The target was TolA from Vibrio, a protein that helps maintain the integrity of the cell envelope. The site was a mostly helical surface, bordered by loops and strand residues.

Target sequence: MLRWMLAISILCTWVVHANEPMAEQQKEQKQAIERTLSPMELTFEAQRWGAIYTQLISQNLPDQSEYKGEVCRVNIRLHPSGSVRRVANLPPPPNKKSTNQELLCNDVFLTVYRLKRFPMPKQANLKEKLQNINLTVTP

The starting design was a helical minibinder of 75 residues: SAEEAEEEGLKELAEEVAKEVGDVEEVLEFLRRMREYIKYYLETGDRSPLREFVKNAGLSYEQFAQLRSRIVARQ

Folding the sequences together gives this model.
């Protein structure tokens, strides 16, 4: 019983020491290739990219005359490549549900799937954040 | 194959819906037509045939949205 516990401790210690030099070297090389955004840069860039996605959807909606003044909230899940994985309509604000809002949301839902792929940035932490985003789409 | 998985998912949906309305084969044919109109919209951007189909079927938007989401989801 005690021999098993000692073996586990030695293995964990070995892995930690062996990984630290290699992990540090790989981390520096990866950072030189893929710049990581700071929290403030990430927030700003995620908002900027969210606006790009919203505009792309809006530009590809069918006839929008029926949707004047309507708002559709949508969650979009993307693969790292930017390919569409899943789309879900989000509930509207409590007093904003209407027939035209529902029709807009159907068009938004299907338009996201019709686009198939969204552009993706190269920065790894921004790319990860954009893989699960909520958007507010207006006509 | 992806087509077989898609069709099996549609049959499962048809059985679920038919518990309420009674005729699995009739529901399945209805869902196949809806899938065809959804695919047409996805390929062309023309929503008119799908809208007319949903209107003629008498589906509420919520019923349509649930079926649409199930049909578009992959297994």
């Amino acid at each position: 019983m005690l021999r098993w516990m000692l073996a586990i401790s030695i293995l964990c210690t070995w892995v930690v020491h062996a990984n630290e030099p290699m992990a540090e070297q790989q981390k520096e090389q990866k950072q030189a290739i893929e710049r990581t955004l700071s929290p403030m840069e990430l927030t700003f860039e995620a908002q900027r990219w969210g606006a790009i996605y919203t505009q792309l959807i809006s530009q590809n909606l069918p006839d929008q005359s029926e949707y004047k003044g309507e708002v559709c909230r949508v969650n979009i899940r993307l693969h790292p490549s930017g390919s569409v994985r899943r789309v879900a309509n989000l509930p509207p604000p409590p007093n904003k549900k209407s027939t035209n809002q529902e029709l807009l949301c159907n068009d938004v839902f299907l338009t996201v799937y019709r686009l198939k792929r969204f552009p993706m940035p190269k920065q790894a932490n921004l790319k990860e954040k954009l893989q699960n985003i909520n958007l507010t789409v207006t006509p | 194959s992806a087509e077989e998985a898609e069709e099996e998912g549609l049959k499962e949906l048809a059985e679920e819906v038919a518990k309420e309305v009674g005729d699995v084969e009739e529901v399945l044919e209805f869902l196949r037509r809806m899938r065809e109109y959804i695919k047409y919209y996805l390929e062309t951007g023309d929503r008119s045939p799908l809208r007319e189909f949903v209107k003629n079927a008498g589906l509420s938007y919520e019923q349509f949205a649930q079926l649409r989401s199930r049909i578009v989801a992959r297994q």

On the target, Leu103, Phe109, Leu110 and Tyr113 offered nonpolar surface among the polar Glu102, Asn106, Asp107 and Arg114, and a neighbouring loop supplied Pro62, Asp63, Glu66 and Tyr67. All structures and outcomes described here were computed predictions, not measurements. Each design was made from the best one so far, the incumbent, and compared with it.

The Phe64Tyr design looked, in prediction, like a better binder than the start. In the binder's fourth helix, Phe64 had rested against target Asn106. Tyrosine kept that packing and added a hydrogen bond to the same residue, which probably explained the gain, since a hydroxyl gives an aromatic ring a way to pair with an amide. Elsewhere, binder Tyr61 gained a hydrogen bond to target Asn89, and the backbone hydrogen bond to target Arg114 passed from binder Thr44 to Leu42. This design became the incumbent.

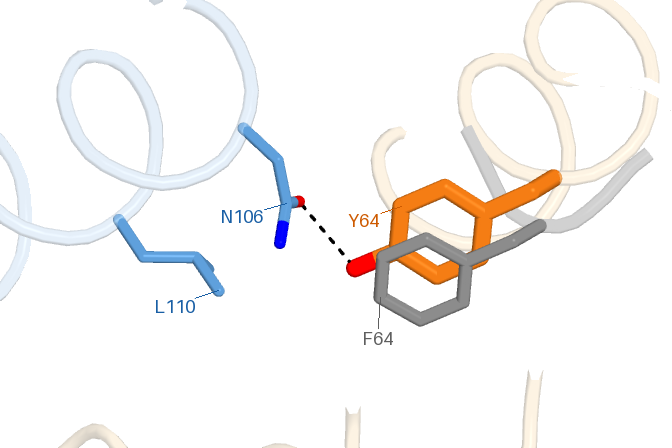
Phe64Tyr beside target Asn106 and Leu110, with the old side chain in gray, the new one in orange and target residues in blue. In every panel, a dashed line is a polar contact in that particular model; only those that persist from model to model count as bonds in the text.

Arg47Val and Arg51Lys were assessed together, and the binder was predicted to underperform the incumbent by a wide margin. From the third helix, Arg47 had formed salt bridges with target Glu66 and Asp107, hydrogen-bonded to Tyr67 and the Asp63 backbone, and packed against Pro62 and Tyr67. Binder Arg51 had also paired with Glu66. The variant could not be placed reliably on the target. A short, neutral valine seemed unable to serve this acidic patch, though the mutations could not be judged separately. Neither was kept.

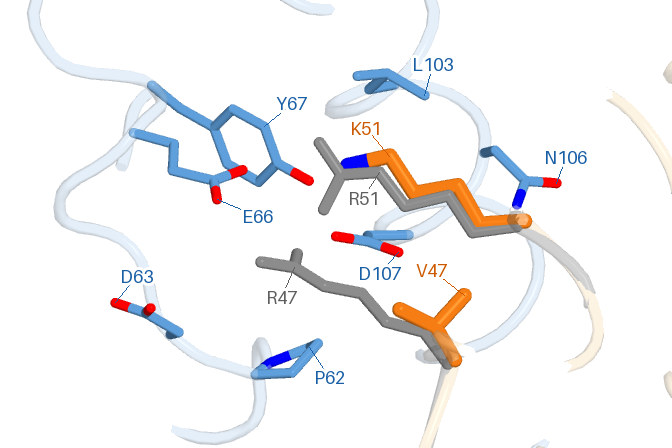
Arg47Val and Arg51Lys laid onto the earlier design's pose, with target Pro62, Asp63, Glu66, Tyr67 and Asp107.

What Arg47Tyr with Ser69Gly did was sharply reduce predicted binding. Again no trustworthy bound arrangement emerged. Tyrosine can donate a hydrogen bond but lacks the charge that had matched target Glu66 and Asp107. Binder Ser69 had only grazed target Phe109, although glycine there might have loosened the fourth helix. The incumbent stood.

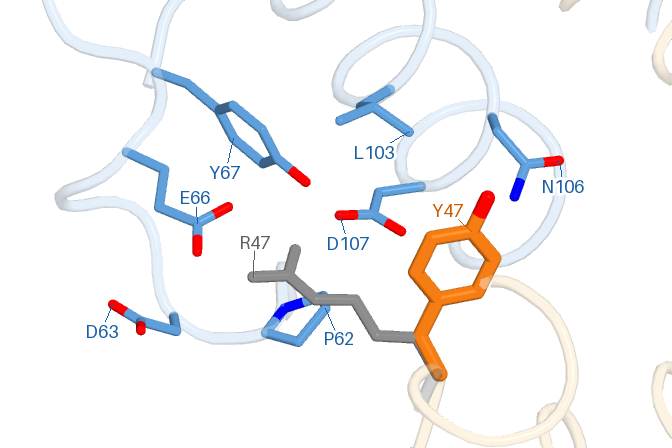
Arg47Tyr superimposed on the earlier design's pose, near target Pro62, Asp63, Glu66, Tyr67 and Asp107.

In the model, Ser69Asp appeared to leave the binder better at binding the target. Where serine had hardly reached target Phe109, aspartate packed against it. No salt bridge appeared, so the benefit may have come from a modestly larger side chain fitting beside the ring. Asp69 was carried forward.

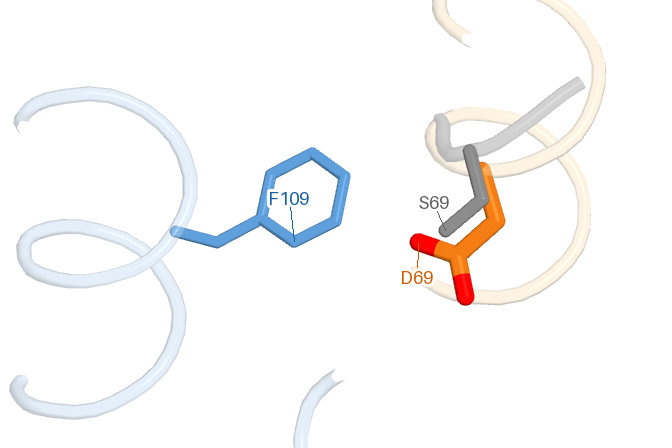
Ser69Asp next to target Phe109.

The predicted binding outcome for Arg51Glu with Val72Leu, relative to the incumbent, was a loss. Binder Arg51 had formed a salt bridge with target Glu66 and leaned on Leu103, whereas glutamate lost the bridge and only brushed Leu103. In the fourth helix, Leu72 covered target Phe109 and Tyr113 just as valine had. The charge reversal was therefore the likelier cause, though a cost from the larger leucine could not be excluded. Both mutations were dropped.

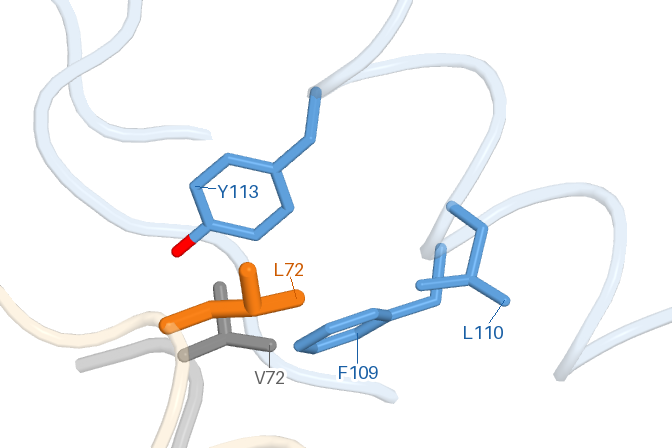
Val72Leu with target Phe109, Leu110 and Tyr113.

Next to the incumbent, the design with Leu50Ile and Arg51Lys was predicted to bind about equally well. In the third helix, Leu50 had made only glancing contact with target Asn106 and Leu110, while isoleucine settled onto Leu110. Lys51 retained arginine's contacts with target Glu66 and Leu103. Nearby contacts shifted: binder Tyr41, for example, left target Asp107 and hydrogen-bonded to Thr111, and binder Arg68 came off Leu110. Gains and losses may have cancelled, and the incumbent was retained.

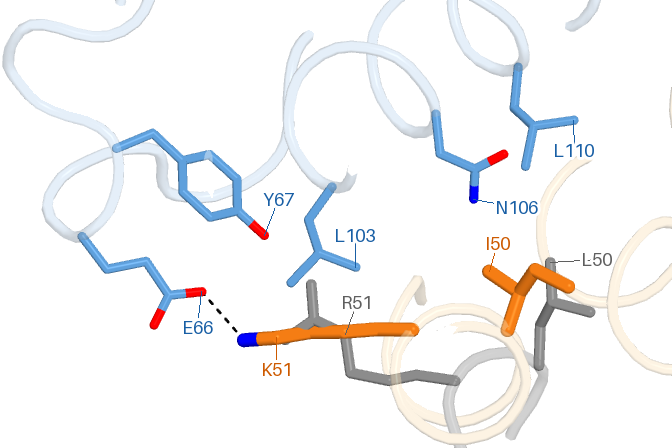
Leu50Ile and Arg51Lys with target Glu66, Tyr67, Leu103, Asn106 and Leu110.

The design combining Arg47Phe and Tyr61Leu looked like a far worse binder than the incumbent in prediction. It had no dependable placement from which to read new contacts. Phenylalanine could supply neither arginine's salt bridges to target Glu66 and Asp107 nor its hydrogen bond to Tyr67, and Tyr61Leu removed a fourth-helix ring that had lain against target Glu102. Either could have contributed, and both were discarded.

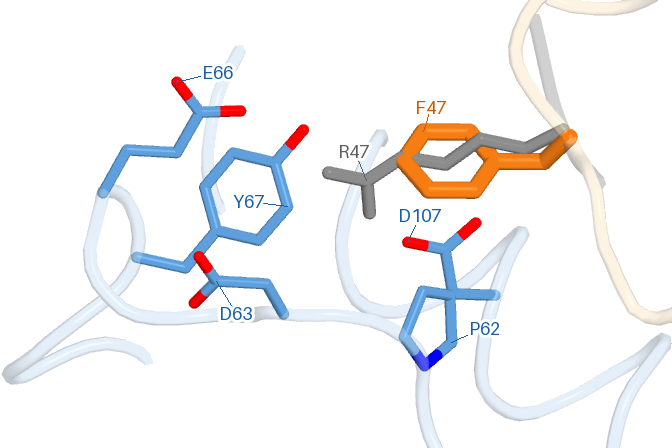
Arg47Phe among target Pro62, Asp63, Glu66, Tyr67 and Asp107.

Assessed alone, Arg47Glu underperformed the incumbent in computed binding. Glutamate still touched target Pro62, but it lost the salt bridges and the Tyr67 hydrogen bond and brought a negative charge close to Asp107. This isolated position 47 and supported the inference that the patch favored a positive side chain. Arginine stayed.

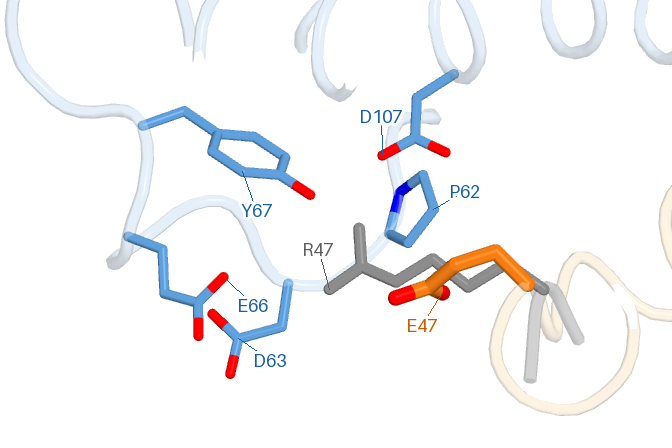
Arg47Glu with target Pro62, Asp63, Glu66, Tyr67 and Asp107.

What Arg51Lys did on its own was reduce predicted binding. The salt bridge to target Glu66 and the packing against Leu103 both faded to marginal contact, perhaps because lysine has less reach than arginine. Lysine had held those contacts when accompanied by Leu50Ile, so its adequacy seemed to depend on its neighbour. The mutation was not kept.

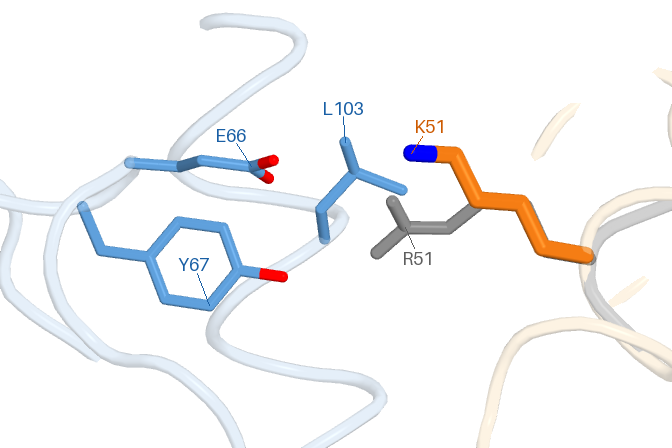
Arg51Lys near target Glu66, Tyr67 and Leu103.

In the model, Ala73Glu with Gln75Ile appeared to make the binder better at binding the target. Near the end of the fourth helix, Ala73 had scarcely met target Arg86, and the longer, negatively charged glutamate formed a salt bridge with it. Position 75, at the binder's tip, had no consistent target contact as either residue. The new bridge was the plausible explanation, although it was not tested alone. Both mutations entered the incumbent.

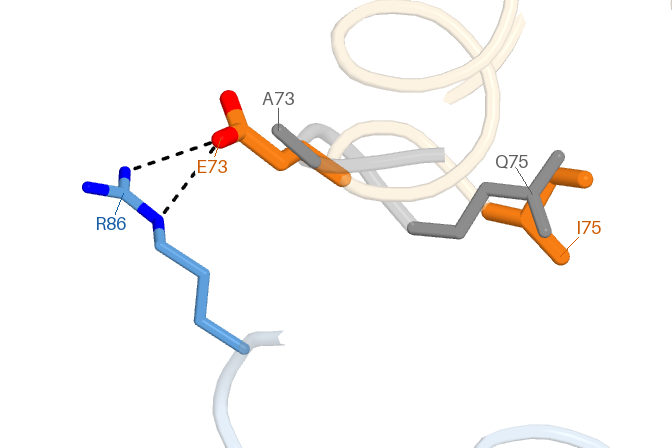
Ala73Glu and Gln75Ile with target Arg86.

For Tyr41Phe with Arg74Ile, the computed binding outcome against the incumbent was a gain. In the second helix, Tyr41 had hydrogen-bonded to target Asp107 and packed against Asp107 and Leu110. Phenylalanine gave up the hydrogen bond, kept the packing and extended it to Pro62, suggesting that a nonpolar ring suited this spot. Binder Arg47 also gained packing against Asp107, while binder Glu62 came close to the like-charged target Glu102. Position 74 made no lasting target contact before or after, but its share could not be separated. Both mutations were carried forward.

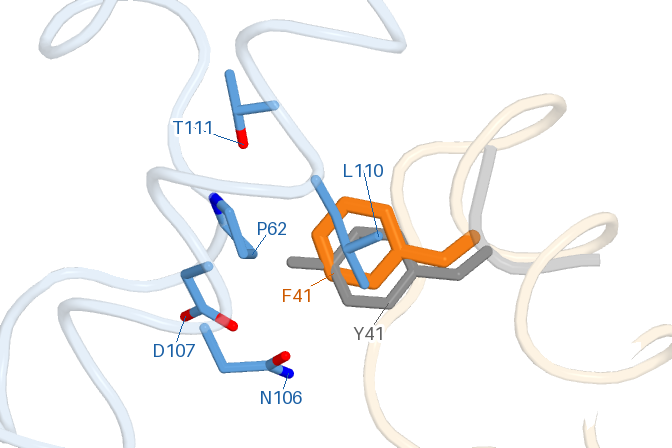
Tyr41Phe among target Pro62, Asn106, Asp107, Leu110 and Thr111.

Compared with the incumbent, the Tyr61Thr design was predicted to bind worse. Threonine kept contact with target Glu102 and even hydrogen-bonded to it. However, hydrogen bonds from binder Arg51 to target Tyr67 and from binder Tyr64 to target Asn106 disappeared, as did a salt bridge from binder Glu62 to target Lys97. The large ring may have helped hold the binder where those contacts could form. Tyr61 was retained.

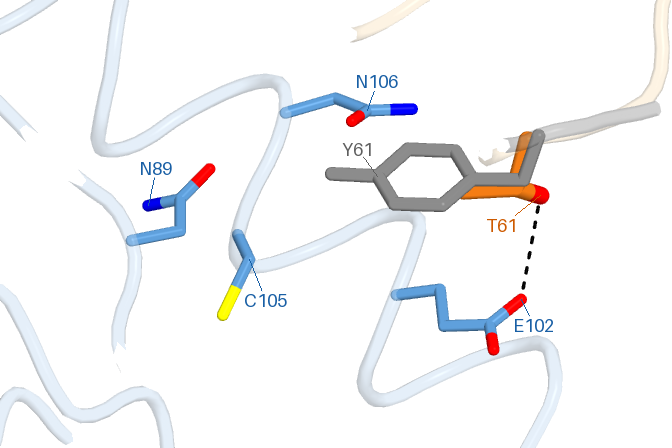
Tyr61Thr with target Asn89, Glu102, Cys105 and Asn106.

The Glu43Gln design looked like neither a better nor a worse binder than the incumbent in the model. This second-helix position only skimmed target Arg114 with either side chain, so removing the charge broke no salt bridge there. Binder Arg47 gained packing against target Tyr67, and binder Glu62 lost both its attraction to Lys97 and its unfavorable approach to Glu102. The incumbent was unchanged.

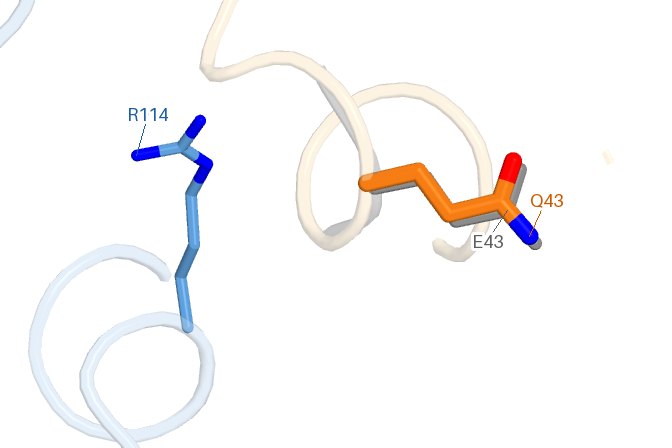
Glu43Gln beside target Arg114.

Arg47Lys and Gln63Glu were assessed as a pair, and the binder was predicted to perform like the incumbent. Lysine preserved the salt bridges to target Glu66 and Asp107, the hydrogen bond to the Asp63 backbone and the Pro62 contact. It lost packing against Asp107 but added a hydrogen bond to Tyr67. Binder position 63, in the fourth helix, had no stable target contact in either form. Positive charge on a long side chain thus seemed to be the main need at position 47. With no advantage, the pair was not adopted.

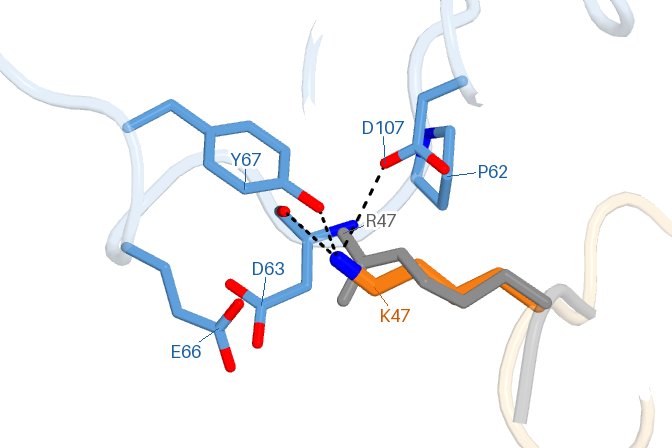
Arg47Lys among target Pro62, Asp63, Glu66, Tyr67 and Asp107.

The effect of Leu42Val with Gly45Trp was to greatly reduce modelled binding. From the second helix, Leu42 had spanned target Leu110, Tyr113 and Arg114. The shorter valine packed only against Tyr113, though its backbone still hydrogen-bonded to Arg114. In the following loop, Gly45 had lightly touched target Pro62 and Arg114, and tryptophan pressed against both as well as Thr111. Lost leucine packing, strain from a bulky residue in a glycine loop, or both could have outweighed the added contact. Neither mutation was kept.

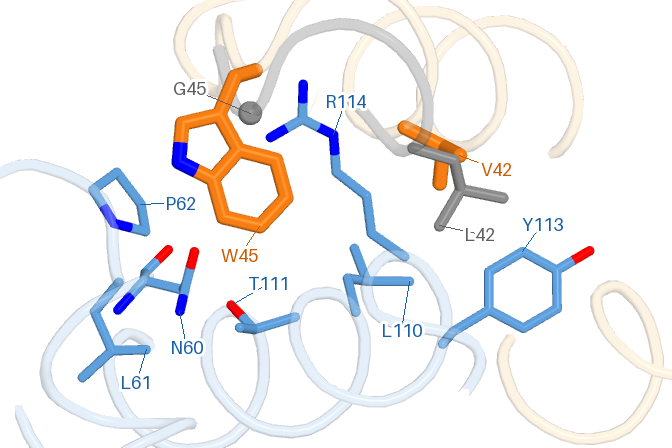
Leu42Val and Gly45Trp with target Pro62, Leu110, Thr111, Tyr113 and Arg114.

In the model, Val24Glu appeared to leave the binder better at binding the target. Neither residue at this second-helix position made persistent contact with TolA. Binder Arg47 gained packing against target Tyr67, but the contacts did not explain how the mutation helped. This design became the incumbent.

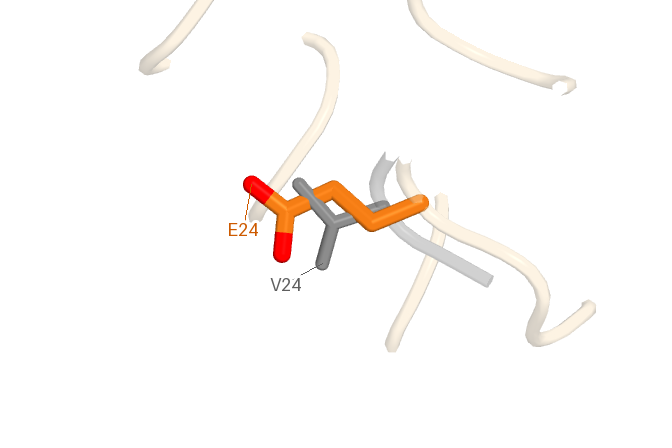
Val24Glu, with no target residue close enough to be drawn.

The predicted outcome for Phe41Met with Arg51Tyr, taking the incumbent as the reference, was a loss of binding. Methionine kept contact with target Pro62 and Leu110 but not Asp107. Tyr51 gave up the Glu66 salt bridge, instead packing against target Leu103 and Asn106 and hydrogen-bonding to Asn106, Asp107 and the Leu103 backbone. Binder Arg47 also stopped packing against Tyr67. The new hydrogen bonds apparently did not repay the lost charge pairing and packing, and both mutations were set aside.

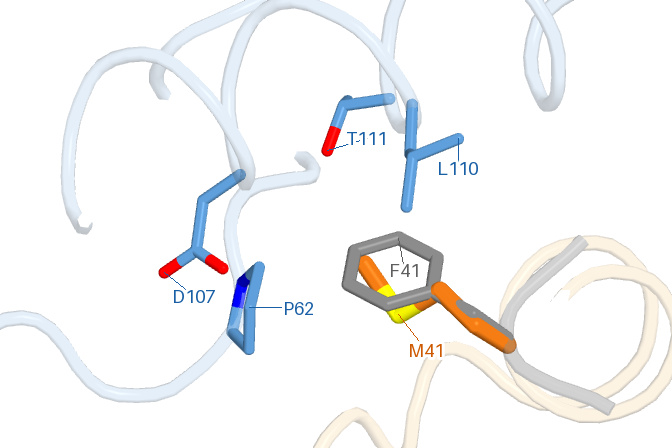
Phe41Met with target Pro62, Asp107, Leu110 and Thr111.

Next to the incumbent, the Arg68His design was expected to bind far worse. From the fourth helix, Arg68 had hydrogen-bonded to target Asn89 and Asn106 while lying across Phe109 and Leu110. With histidine, the binder's position on the target became uncertain. A short, mostly neutral ring probably could not replace arginine's combination of a long stem and a hydrogen-bonding tip. Arg68 stayed.

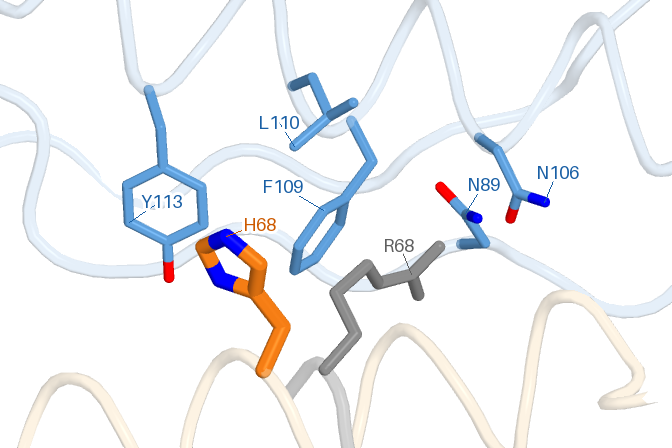
Arg68His with target Asn89, Asn106, Phe109, Leu110 and Tyr113.

The Asp69Trp design looked like a worse binder than the incumbent in prediction. Aspartate had sat against target Phe109, whereas tryptophan only grazed Arg86, Val87 and Phe109, and binder Arg47 lost its packing against Tyr67. The large ring apparently found no snug fit despite having an aromatic neighbour. Asp69 was retained.

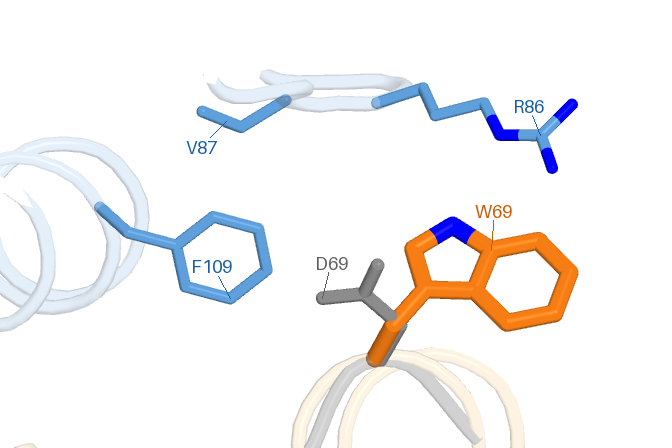
Asp69Trp near target Arg86, Val87 and Phe109.

The best design overall carried Val24Glu, Tyr41Phe, Phe64Tyr, Ser69Asp, Ala73Glu, Arg74Ile and Gln75Ile. It was predicted to bind far better than the start, and its interface was modelled with confidence.

Final sequence: SAEEAEEEGLKELAEEVAKEVGDEEEVLEFLRRMREYIKYFLETGDRSPLREFVKNAGLSYEQYAQLRDRIVEII

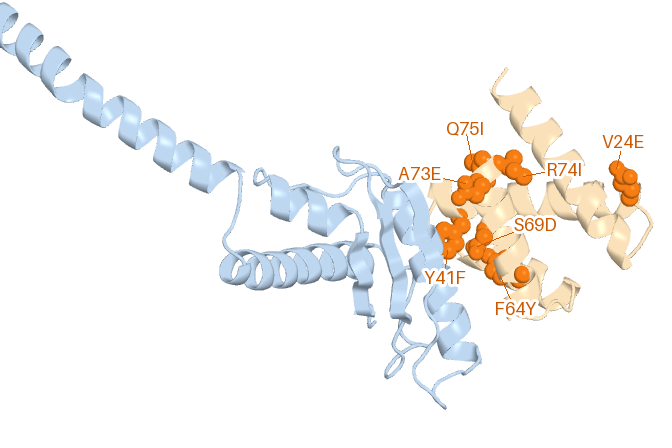
The whole final complex, with the target in pale blue, the binder in pale orange and side chains that differ from the start as orange spheres.

Taken together, the predictions favored a binder with long, positive side chains facing the target's acidic patch at Glu66 and Asp107. Arginine or lysine served at binder position 47, while arginine was the more dependable choice at 51. They also favored binder Arg68, reaching target Asn89 and Asn106 across Phe109 and Leu110. Binder Phe41, Leu42 and Val72 provided nonpolar cover for target Pro62, Phe109, Leu110 and Tyr113, and the backbone at 42 and 44 held target Arg114. Along the fourth helix, the preferred residues were tyrosine at 61 and 64 for target Asn89, Glu102 and Asn106, a compact aspartate at 69 against Phe109, and probably glutamate at 73 opposite Arg86. Glutamate at 24 was favored without a clear structural reason.

The predictions disfavored designs with neutral or acidic residues at 47 or 51, histidine at 68, threonine at 61, tryptophan at 69, or a shortened 42 combined with a bulky 45. New contacts were generally a poor trade when they came at the expense of the established charge pairs and packing.